# Binder Design Against a BamD-like Lipoprotein, One Substitution at a Time

The target is an outer membrane lipoprotein BamD-like domain-containing protein from Ignavibacteriota.

Target sequence: MKKAATLLTLSLLLFSACNSNKDKELLESANAKANAKNYSEALKDYQKIIDDYSSSDNAAESYFAIAAMYHMYQIPNISNEESLKKAIGYYHKLYEEFPKNEKSSKALFMAAFIEANELKKIDDARKSYETFLKEYPNHELASQAKIELGNLGKTPEEILQNRTASK

Starting binder sequence: MSEEKEKKFKKLKKEIEELEKESNDPEIKELVKFIGVPGLAKPPSLLRLLGPRAKEFSFEEVEEIAEKFEEIVK

Co-folded model of the target and the binder:
């Protein structure tokens, strides 16, 4: 009885440690490749974490890292517009799969900003900012999200004139 | 103490200041004004100004640079 319980406990600990260690090792490898500007190879490692460890916080980290690489045009052989669309997709997936992860609020804000200001998808941006404010009303970016939501569809000149007029 | 990050900040700041001086695009001029305003200098605004030049930085470097731009307004 003690030997069987010890072997079972040891097996569970080894399995857990191996699982946790594997996705962490992949994340460290992906981050090292990204830091070395080896972005296409980093992408492969991040994608493997998402595919094989989909419930891990390291998958959440990988969603954000992939989204950021696309947002920053670090993945080659893709148009700027398609790169931004991929960034939005990965930011939204991070929020959708991991709504309580510490990066998910920032990801949703980043997606909303791209939708509004880079792609001019005003209806999508409105939905993303409204979702942000509903889910993260006390986030440090909530005040900024309200400003961006109120300025949707306005030119910078219109925004400046409205500030002056409201005083 | 990050000497490499400080060099990248100075280079990026200089390029953004040149964009403001030479740009006739009111969106670019407004974004530059907002980069330095407390609470409004956010990473996606800086990434928009950088455009494809953003690939020269890490996301963490962009966050640090955005914070430094907020300090410029004082």

Every structure and every binding effect described here is a computational prediction; none comes from an experiment.

## Trial 1: Leu40Pro

Our first parent is the starting design itself. The substitution is Leu40Pro, in the loop between the binder's second and third helices. Leu40 makes only slight contact with the target's Gln144.

Binding of the target by this binder after Leu40Pro is predicted to improve, so Pro40 joins the parent. In the new model, Pro40 rests against the target's Glu140 and Leu141. Elsewhere, binder Lys8 comes near target Lys37, a pairing of like charges, and binder Glu30 leaves target Pro156. A likely reason for the gain is that a rigid proline suits this loop and finds a nonpolar neighbor in Leu141.

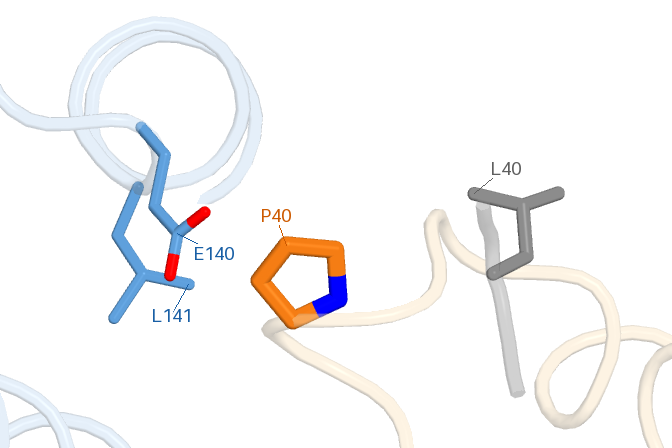
Close-up of Leu40Pro, with the old binder laid onto the new pose: old side chain gray, new one orange, and target residues Glu140 and Leu141 blue. Only one of the repeated predictions is pictured each time, with dashes for its possible hydrogen bonds; the text follows the consensus of the predictions, so the two can differ.

## Trial 2: Glu56Lys

Now we go to the fourth helix, with Glu56Lys. This reverses a charge. In the parent, Glu56 reaches the target's Lys37 through a backbone hydrogen bond.

Glu56Lys is evaluated for its effect on binding, and the predicted call is neutral. The parent stays as it is. Lys56 keeps the same backbone hydrogen bond to target Lys37. That probably explains the tolerance: the contact doesn't depend on the side chain that changes.

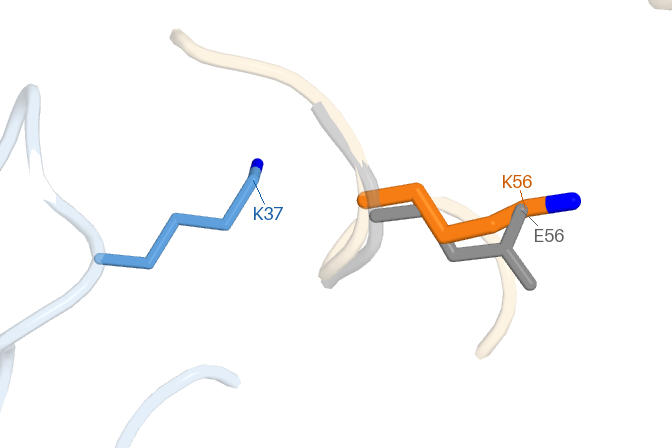
Close-up of Glu56Lys, with target residue Lys37.

## Trial 3: Pro44Met

Next is Pro44Met, in the third helix. Pro44 sits against three target residues: Phe109, Met110 and Phe113. That is a greasy, partly aromatic patch.

Our model estimates that Pro44Met greatly diminishes binding, and the substitution is dropped. The predicted complex no longer settles into a dependable arrangement, so there are no new contacts to read. Methionine is nonpolar too, so loss of greasiness can't be the whole story; proline's compact, rigid shape may matter here.

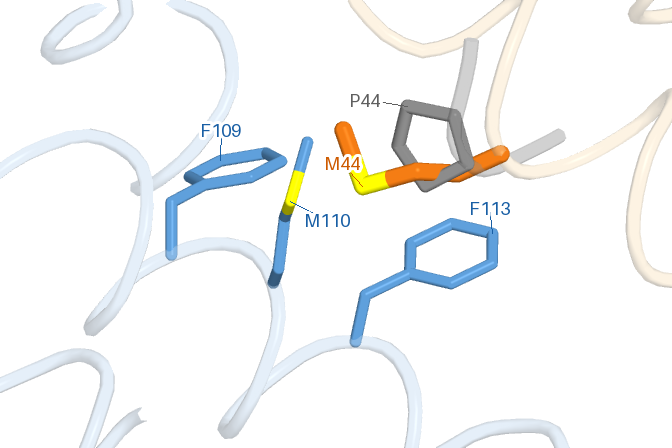
Close-up of Pro44Met, with target residues Phe109, Met110 and Phe113.

## Trial 4: Glu63Met

On to the fifth helix and Glu63Met. Glu63 forms a salt bridge with the target's Lys106.

For Glu63Met, the predicted outcome is a large loss of affinity. The parent keeps Glu63. The model offers no trustworthy placement for the variant. The plain inference is charge: methionine cannot pair with a lysine the way glutamate does.

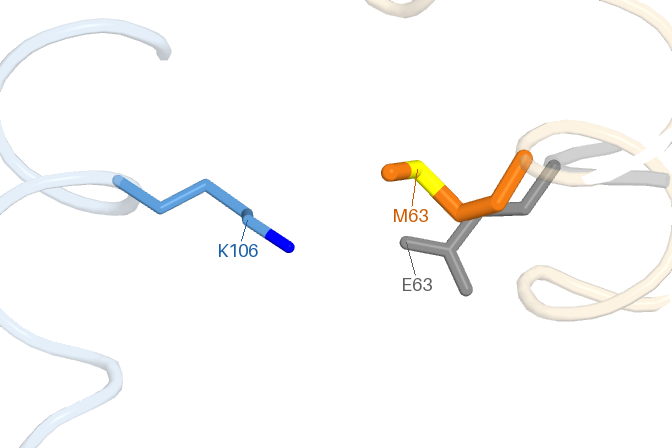
Close-up of Glu63Met, with target residue Lys106.

## Trial 5: Ala54Phe

Back to the fourth helix for Ala54Phe. Ala54 is a small side chain that lies against the target's Met72.

Binding of the target by this binder after Ala54Phe is predicted to deteriorate severely, and the parent is unchanged. Again the modelled interface loses its definition. Phenylalanine is nonpolar, like alanine, but far larger, so crowding near Met72 is a reasonable suspicion.

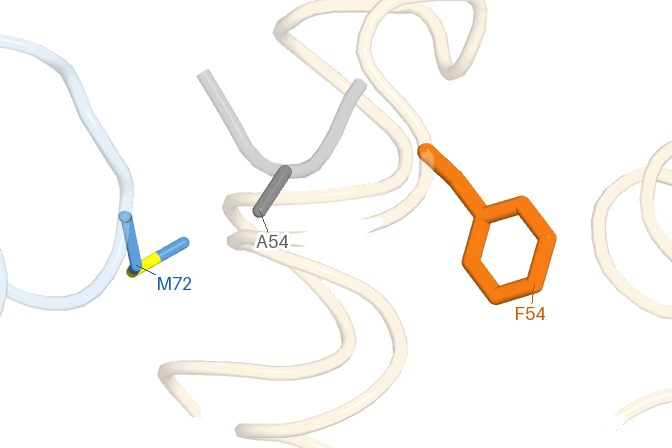
Close-up of Ala54Phe, with the variant laid onto the earlier design's pose and target residue Met72.

## Trial 6: Glu30Ile

The second helix gives us Glu30Ile, which trades a charge for a branched, greasy side chain. In the parent, Glu30 leans on the target's Leu160.

Glu30Ile is evaluated for its effect on binding, and the predicted call is neutral. Glu30 stays. Ile30 touches target residues Pro156, Ile159 and Leu160, all nonpolar. Nearby, binder Pro26 now meets target Pro156 and Glu157, and binder Glu27 meets Pro156. So the contacts increase without a predicted gain, and nothing in them says why.

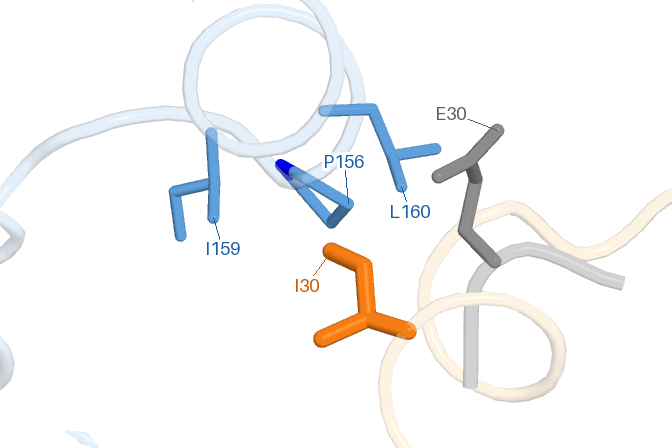
Close-up of Glu30Ile, with target residues Pro156, Ile159 and Leu160.

## Trial 7: Ala54Leu

We return to position 54 with Ala54Leu. The old contact is the one we met before, Ala54 against the target's Met72. Leucine is bigger than alanine but has no aromatic ring.

Our model estimates that Ala54Leu greatly diminishes binding, so alanine remains. The variant has no reliable predicted pose. Taken with phenylalanine at the same position, this points to size as the likely problem.

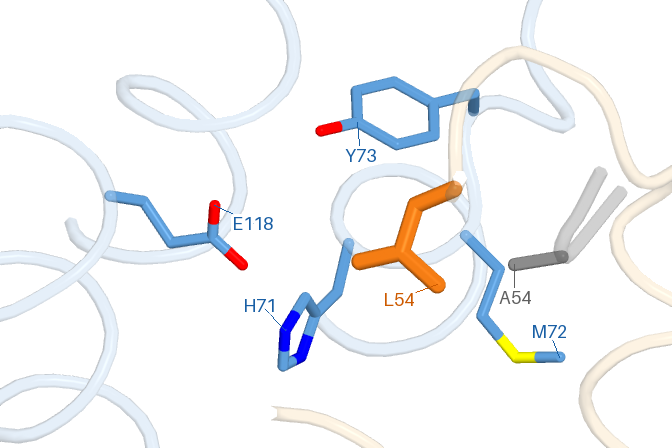
Close-up of Ala54Leu, with the variant laid onto the earlier design's pose and target residues His71, Met72, Tyr73 and Glu118.

## Trial 8: Ser58Leu

Ser58Leu falls in the loop just before the fifth helix. Ser58 is small and polar, and it only grazes the target's Met72.

For Ser58Leu, the predicted outcome is a large loss of affinity, and the parent stands. The model cannot place this variant with confidence. So slight a starting contact doesn't explain so large an effect; the added bulk may be hard to fit.

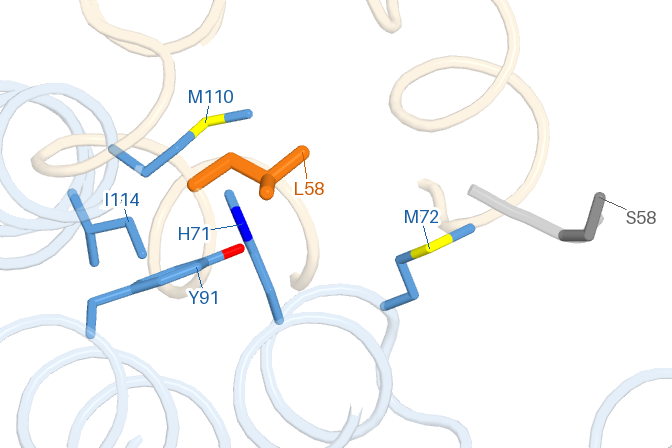
Close-up of Ser58Leu, with the variant laid onto the earlier design's pose and target residues His71, Met72, Tyr91, Met110 and Ile114.

## Trial 9: Phe59Pro

One residue along, at the fifth helix, comes Phe59Pro. The aromatic ring of Phe59 meets four target residues: Phe64, Ala68, Met72 and Met110.

Binding of the target by this binder after Phe59Pro is predicted to deteriorate severely, and Phe59 is kept. No well-defined complex emerges from the model. Proline removes a large aromatic side chain from a nonpolar pocket, and it can also disturb a helix. Either could be responsible.

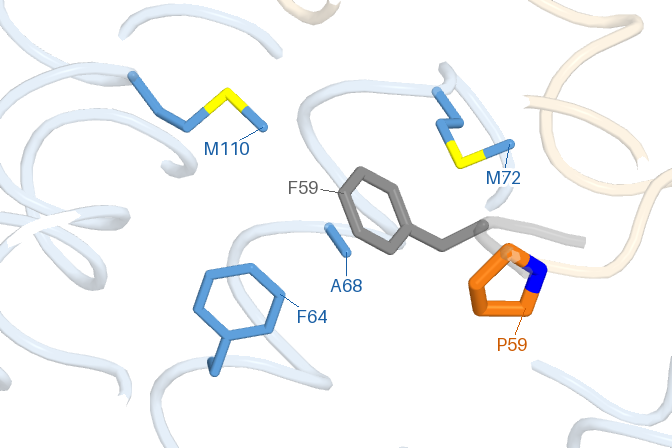
Close-up of Phe59Pro, with the variant laid onto the earlier design's pose and target residues Phe64, Ala68, Met72 and Met110.

## Trial 10: Pro43Glu

At the third helix, we have Pro43Glu. Pro43 has only a passing contact with the target's Met110.

Pro43Glu is evaluated for its effect on binding, and the predicted call is favorable. Glu43 enters the parent. It forms a salt bridge with the target's Lys106, the same lysine that binder Glu63 pairs with. Binder Pro26 also comes to rest on target Pro156. The new attraction between opposite charges is the likely source of the gain.

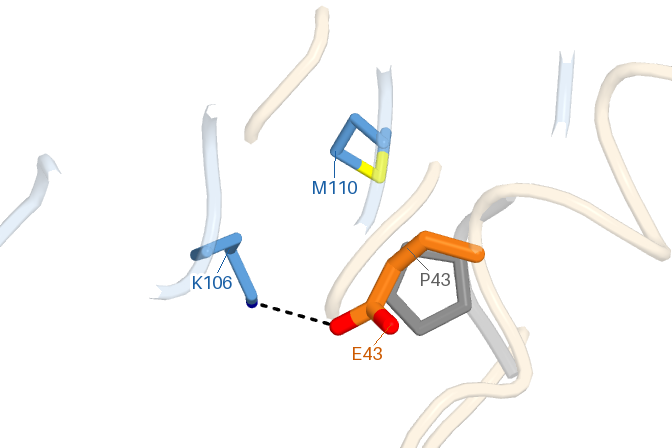
Close-up of Pro43Glu, with target residues Lys106 and Met110.

## Trial 11: Phe34Tyr

Phe34Tyr adds a hydroxyl group to an aromatic ring in the second helix. Phe34 contacts the target's Gln144 and Arg163.

Our model estimates that Phe34Tyr diminishes binding, so the parent keeps phenylalanine. Tyr34 hydrogen-bonds to the target's Glu148, and binder Pro40 now touches target Gln144. The listed contacts with Gln144 and Arg163 are gone from position 34. Perhaps the new hydrogen bond doesn't repay that loss.

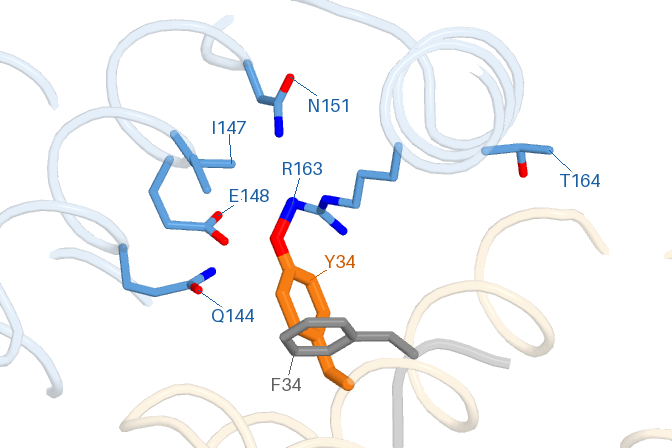
Close-up of Phe34Tyr, with target residues Gln144, Ile147, Glu148, Asn151, Arg163 and Thr164.

## Trial 12: Lys55Met

Lys55Met is in the fourth helix. Lys55 shares a backbone-to-backbone hydrogen bond with the target's Met72 and lies along the target's Gln74.

For Lys55Met, the predicted outcome is a large loss of affinity, and Lys55 stays. The modelled complex becomes too uncertain to interpret. Methionine removes a positive charge, but Lys55 has no charged partner in the parent, so the contacts leave this result unexplained.

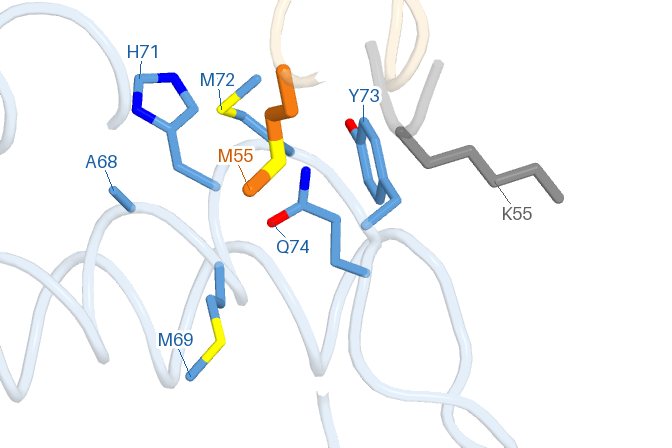
Close-up of Lys55Met, with the variant laid onto the earlier design's pose and target residues Ala68, Met69, His71, Met72, Tyr73 and Gln74.

## Trial 13: Phe34Asp

Position 34 again, now with Phe34Asp, a small acidic side chain in place of the ring that touches target Gln144 and Arg163.

Binding of the target by this binder after Phe34Asp is predicted to remain comparable, and the parent doesn't change. Asp34 makes a salt bridge with the target's Arg163 but lies near the target's Glu148, which is also negative. Meanwhile, binder Glu27 loses its salt bridge with target Lys120, and binder Glu30 loses its own with Arg163. Gains and losses in charge pairing may roughly cancel.

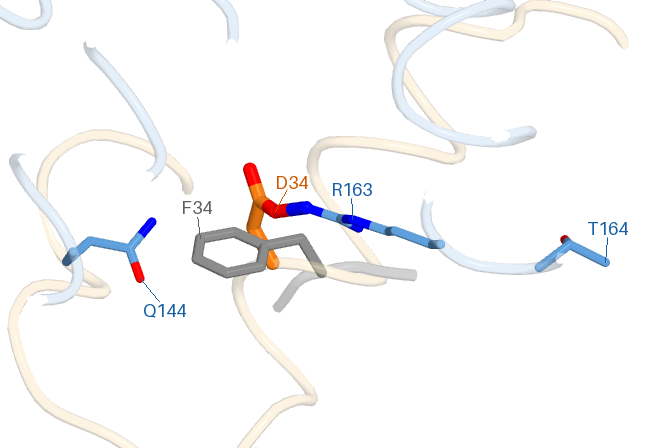
Close-up of Phe34Asp, with target residues Gln144, Arg163 and Thr164.

## Trial 14: Ala41Glu

In the loop before the third helix sits Ala41Glu. Ala41 is tucked against the target's Phe109.

Ala41Glu is evaluated for its effect on binding, and the predicted call is strongly unfavorable. Ala41 remains. No pose worth trusting comes out. A larger, charged side chain is probably a poor neighbor for the aromatic Phe109.

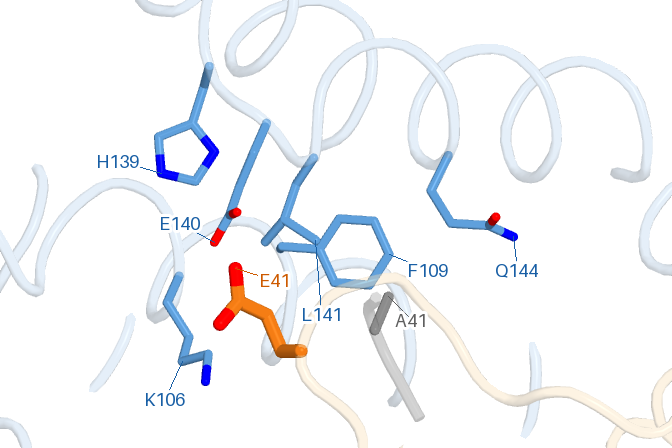
Close-up of Ala41Glu, with the variant laid onto the earlier design's pose and target residues Lys106, Phe109, His139, Glu140, Leu141 and Gln144.

## Trial 15: Pro40Leu

Pro40Leu puts the original residue back, now beside Glu43. In the parent, Pro40 rests on the target's Leu141.

Our model estimates that Pro40Leu diminishes binding, and proline is retained. Leu40 moves onto the target's Gln144, and binder Ala41 gains a backbone hydrogen bond to that same residue. Even so, the prediction agrees with the first trial in preferring proline, perhaps for its rigidity in the loop.

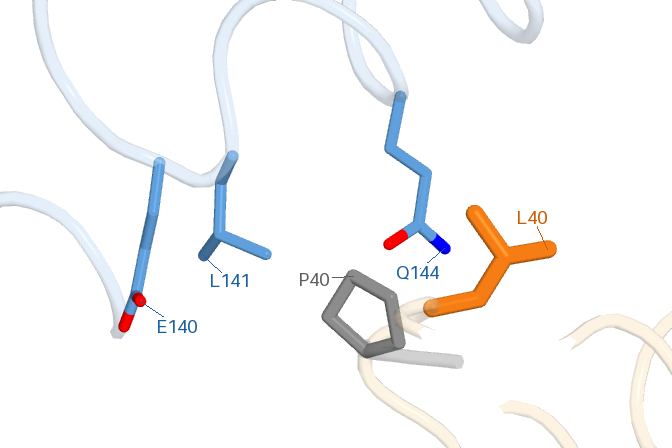
Close-up of Pro40Leu, with target residues Glu140, Leu141 and Gln144.

## Trial 16: Arg48Lys

Arg48Lys, in the third helix, swaps one positive side chain for another. Arg48 forms a salt bridge with the target's Glu118.

For Arg48Lys, the predicted outcome is no real change in affinity, so arginine stays. Lys48 touches the target's Phe113, Asn117 and Glu118, and sits near the like-charged Lys120. The retained positive charge beside Glu118 probably accounts for the tolerance.

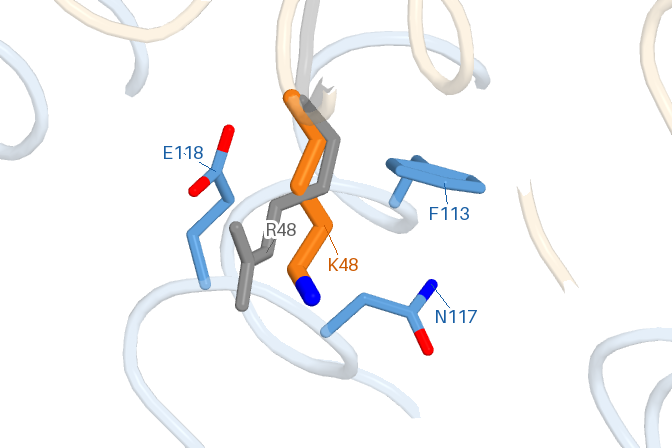
Close-up of Arg48Lys, with target residues Phe113, Asn117 and Glu118.

## Trial 17: Glu56Met

We revisit position 56 with Glu56Met. In the current parent, Glu56 has just a light contact with the target's Lys37.

Binding of the target by this binder after Glu56Met is predicted to deteriorate severely, and Glu56 is kept. The model gives no firm placement. Losing the negative charge can't be the full reason, since lysine is tolerated here. Perhaps the position needs a charged, polar side chain, though the contacts don't show why.

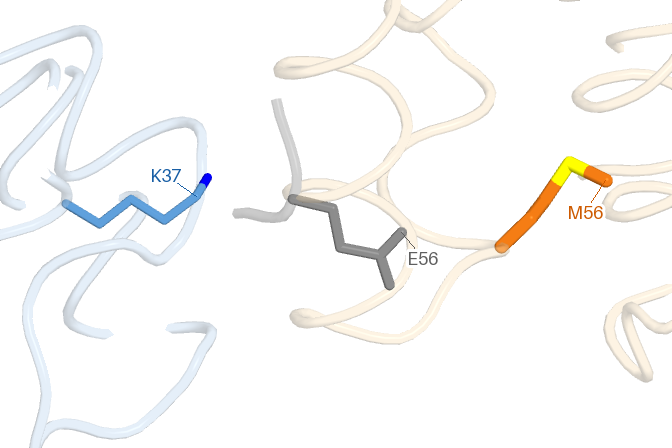
Close-up of Glu56Met, with the variant laid onto the earlier design's pose and target residue Lys37.

## Trial 18: Ser45Ala

Ser45Ala trims a hydroxyl group from the third helix. Ser45 lightly brushes the target's Phe113 and Arg163.

Ser45Ala is evaluated for its effect on binding, and the predicted call is favorable. Ala45 joins the parent. It has only a faint contact with target Phe113, so the contacts explain little. A less polar side chain near an aromatic ring may help.

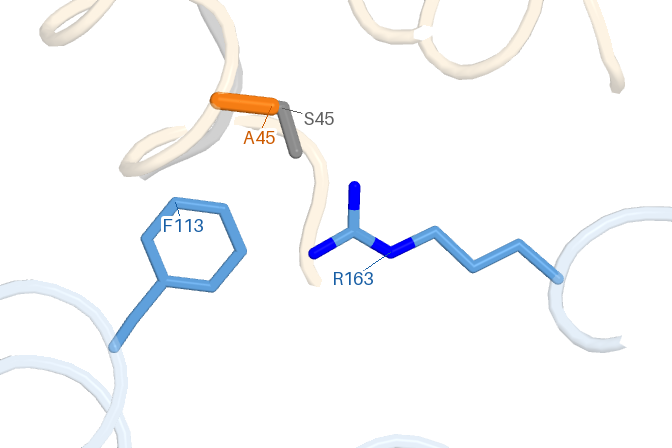
Close-up of Ser45Ala, with target residues Phe113 and Arg163.

## The Final Design

The best design carries Leu40Pro, Pro43Glu and Ser45Ala, and is predicted to bind far better than the starting design.

Final binder sequence: MSEEKEKKFKKLKKEIEELEKESNDPEIKELVKFIGVPGPAKEPALLRLLGPRAKEFSFEEVEEIAEKFEEIVK

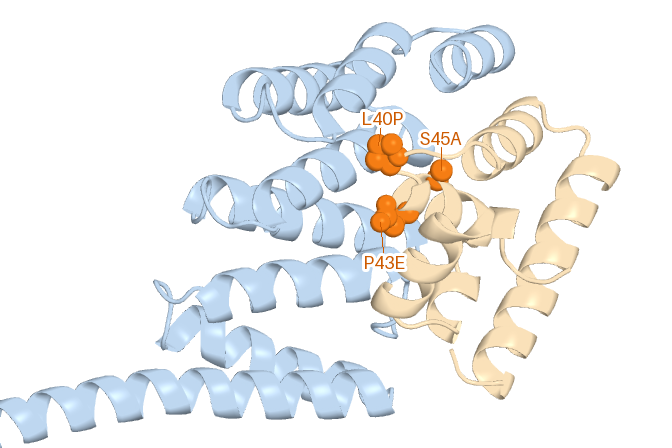
The whole final complex, with the target pale blue, the binder pale orange, and the side chains that differ from the start shown as orange spheres.

## What This Target Wants from a Binder

The predictions favor a nonpolar core with charges placed around it. Phe59 fills the pocket formed by target Phe64, Ala68, Met72 and Met110, while Pro44 covers Phe109, Met110 and Phe113. Neither replacement tried there, proline at 59 or methionine at 44, is tolerated in the models.

Small residues are favored where space seems tight: alanine at 54 by target Met72, alanine at 41 by Phe109, and serine rather than leucine at 58. Alanine is also preferred over serine at 45, for less certain reasons. In the loop, proline at 40 is preferred over leucine in both directions tested.

For target Lys106, the predictions favor acidic side chains at 43 and 63. A positive residue at 48 suits Glu118, whether arginine or lysine. Lys55 is best left alone, and position 56 accepts glutamate or lysine but not methionine.

The second helix is more forgiving. Position 30 takes glutamate or isoleucine, and position 34 takes phenylalanine or aspartate, though tyrosine is predicted to be worse. What the predictions advise against is bulk beside Met72, a charge against Phe109, and greasy replacements for the charged residues at 55, 56 and 63.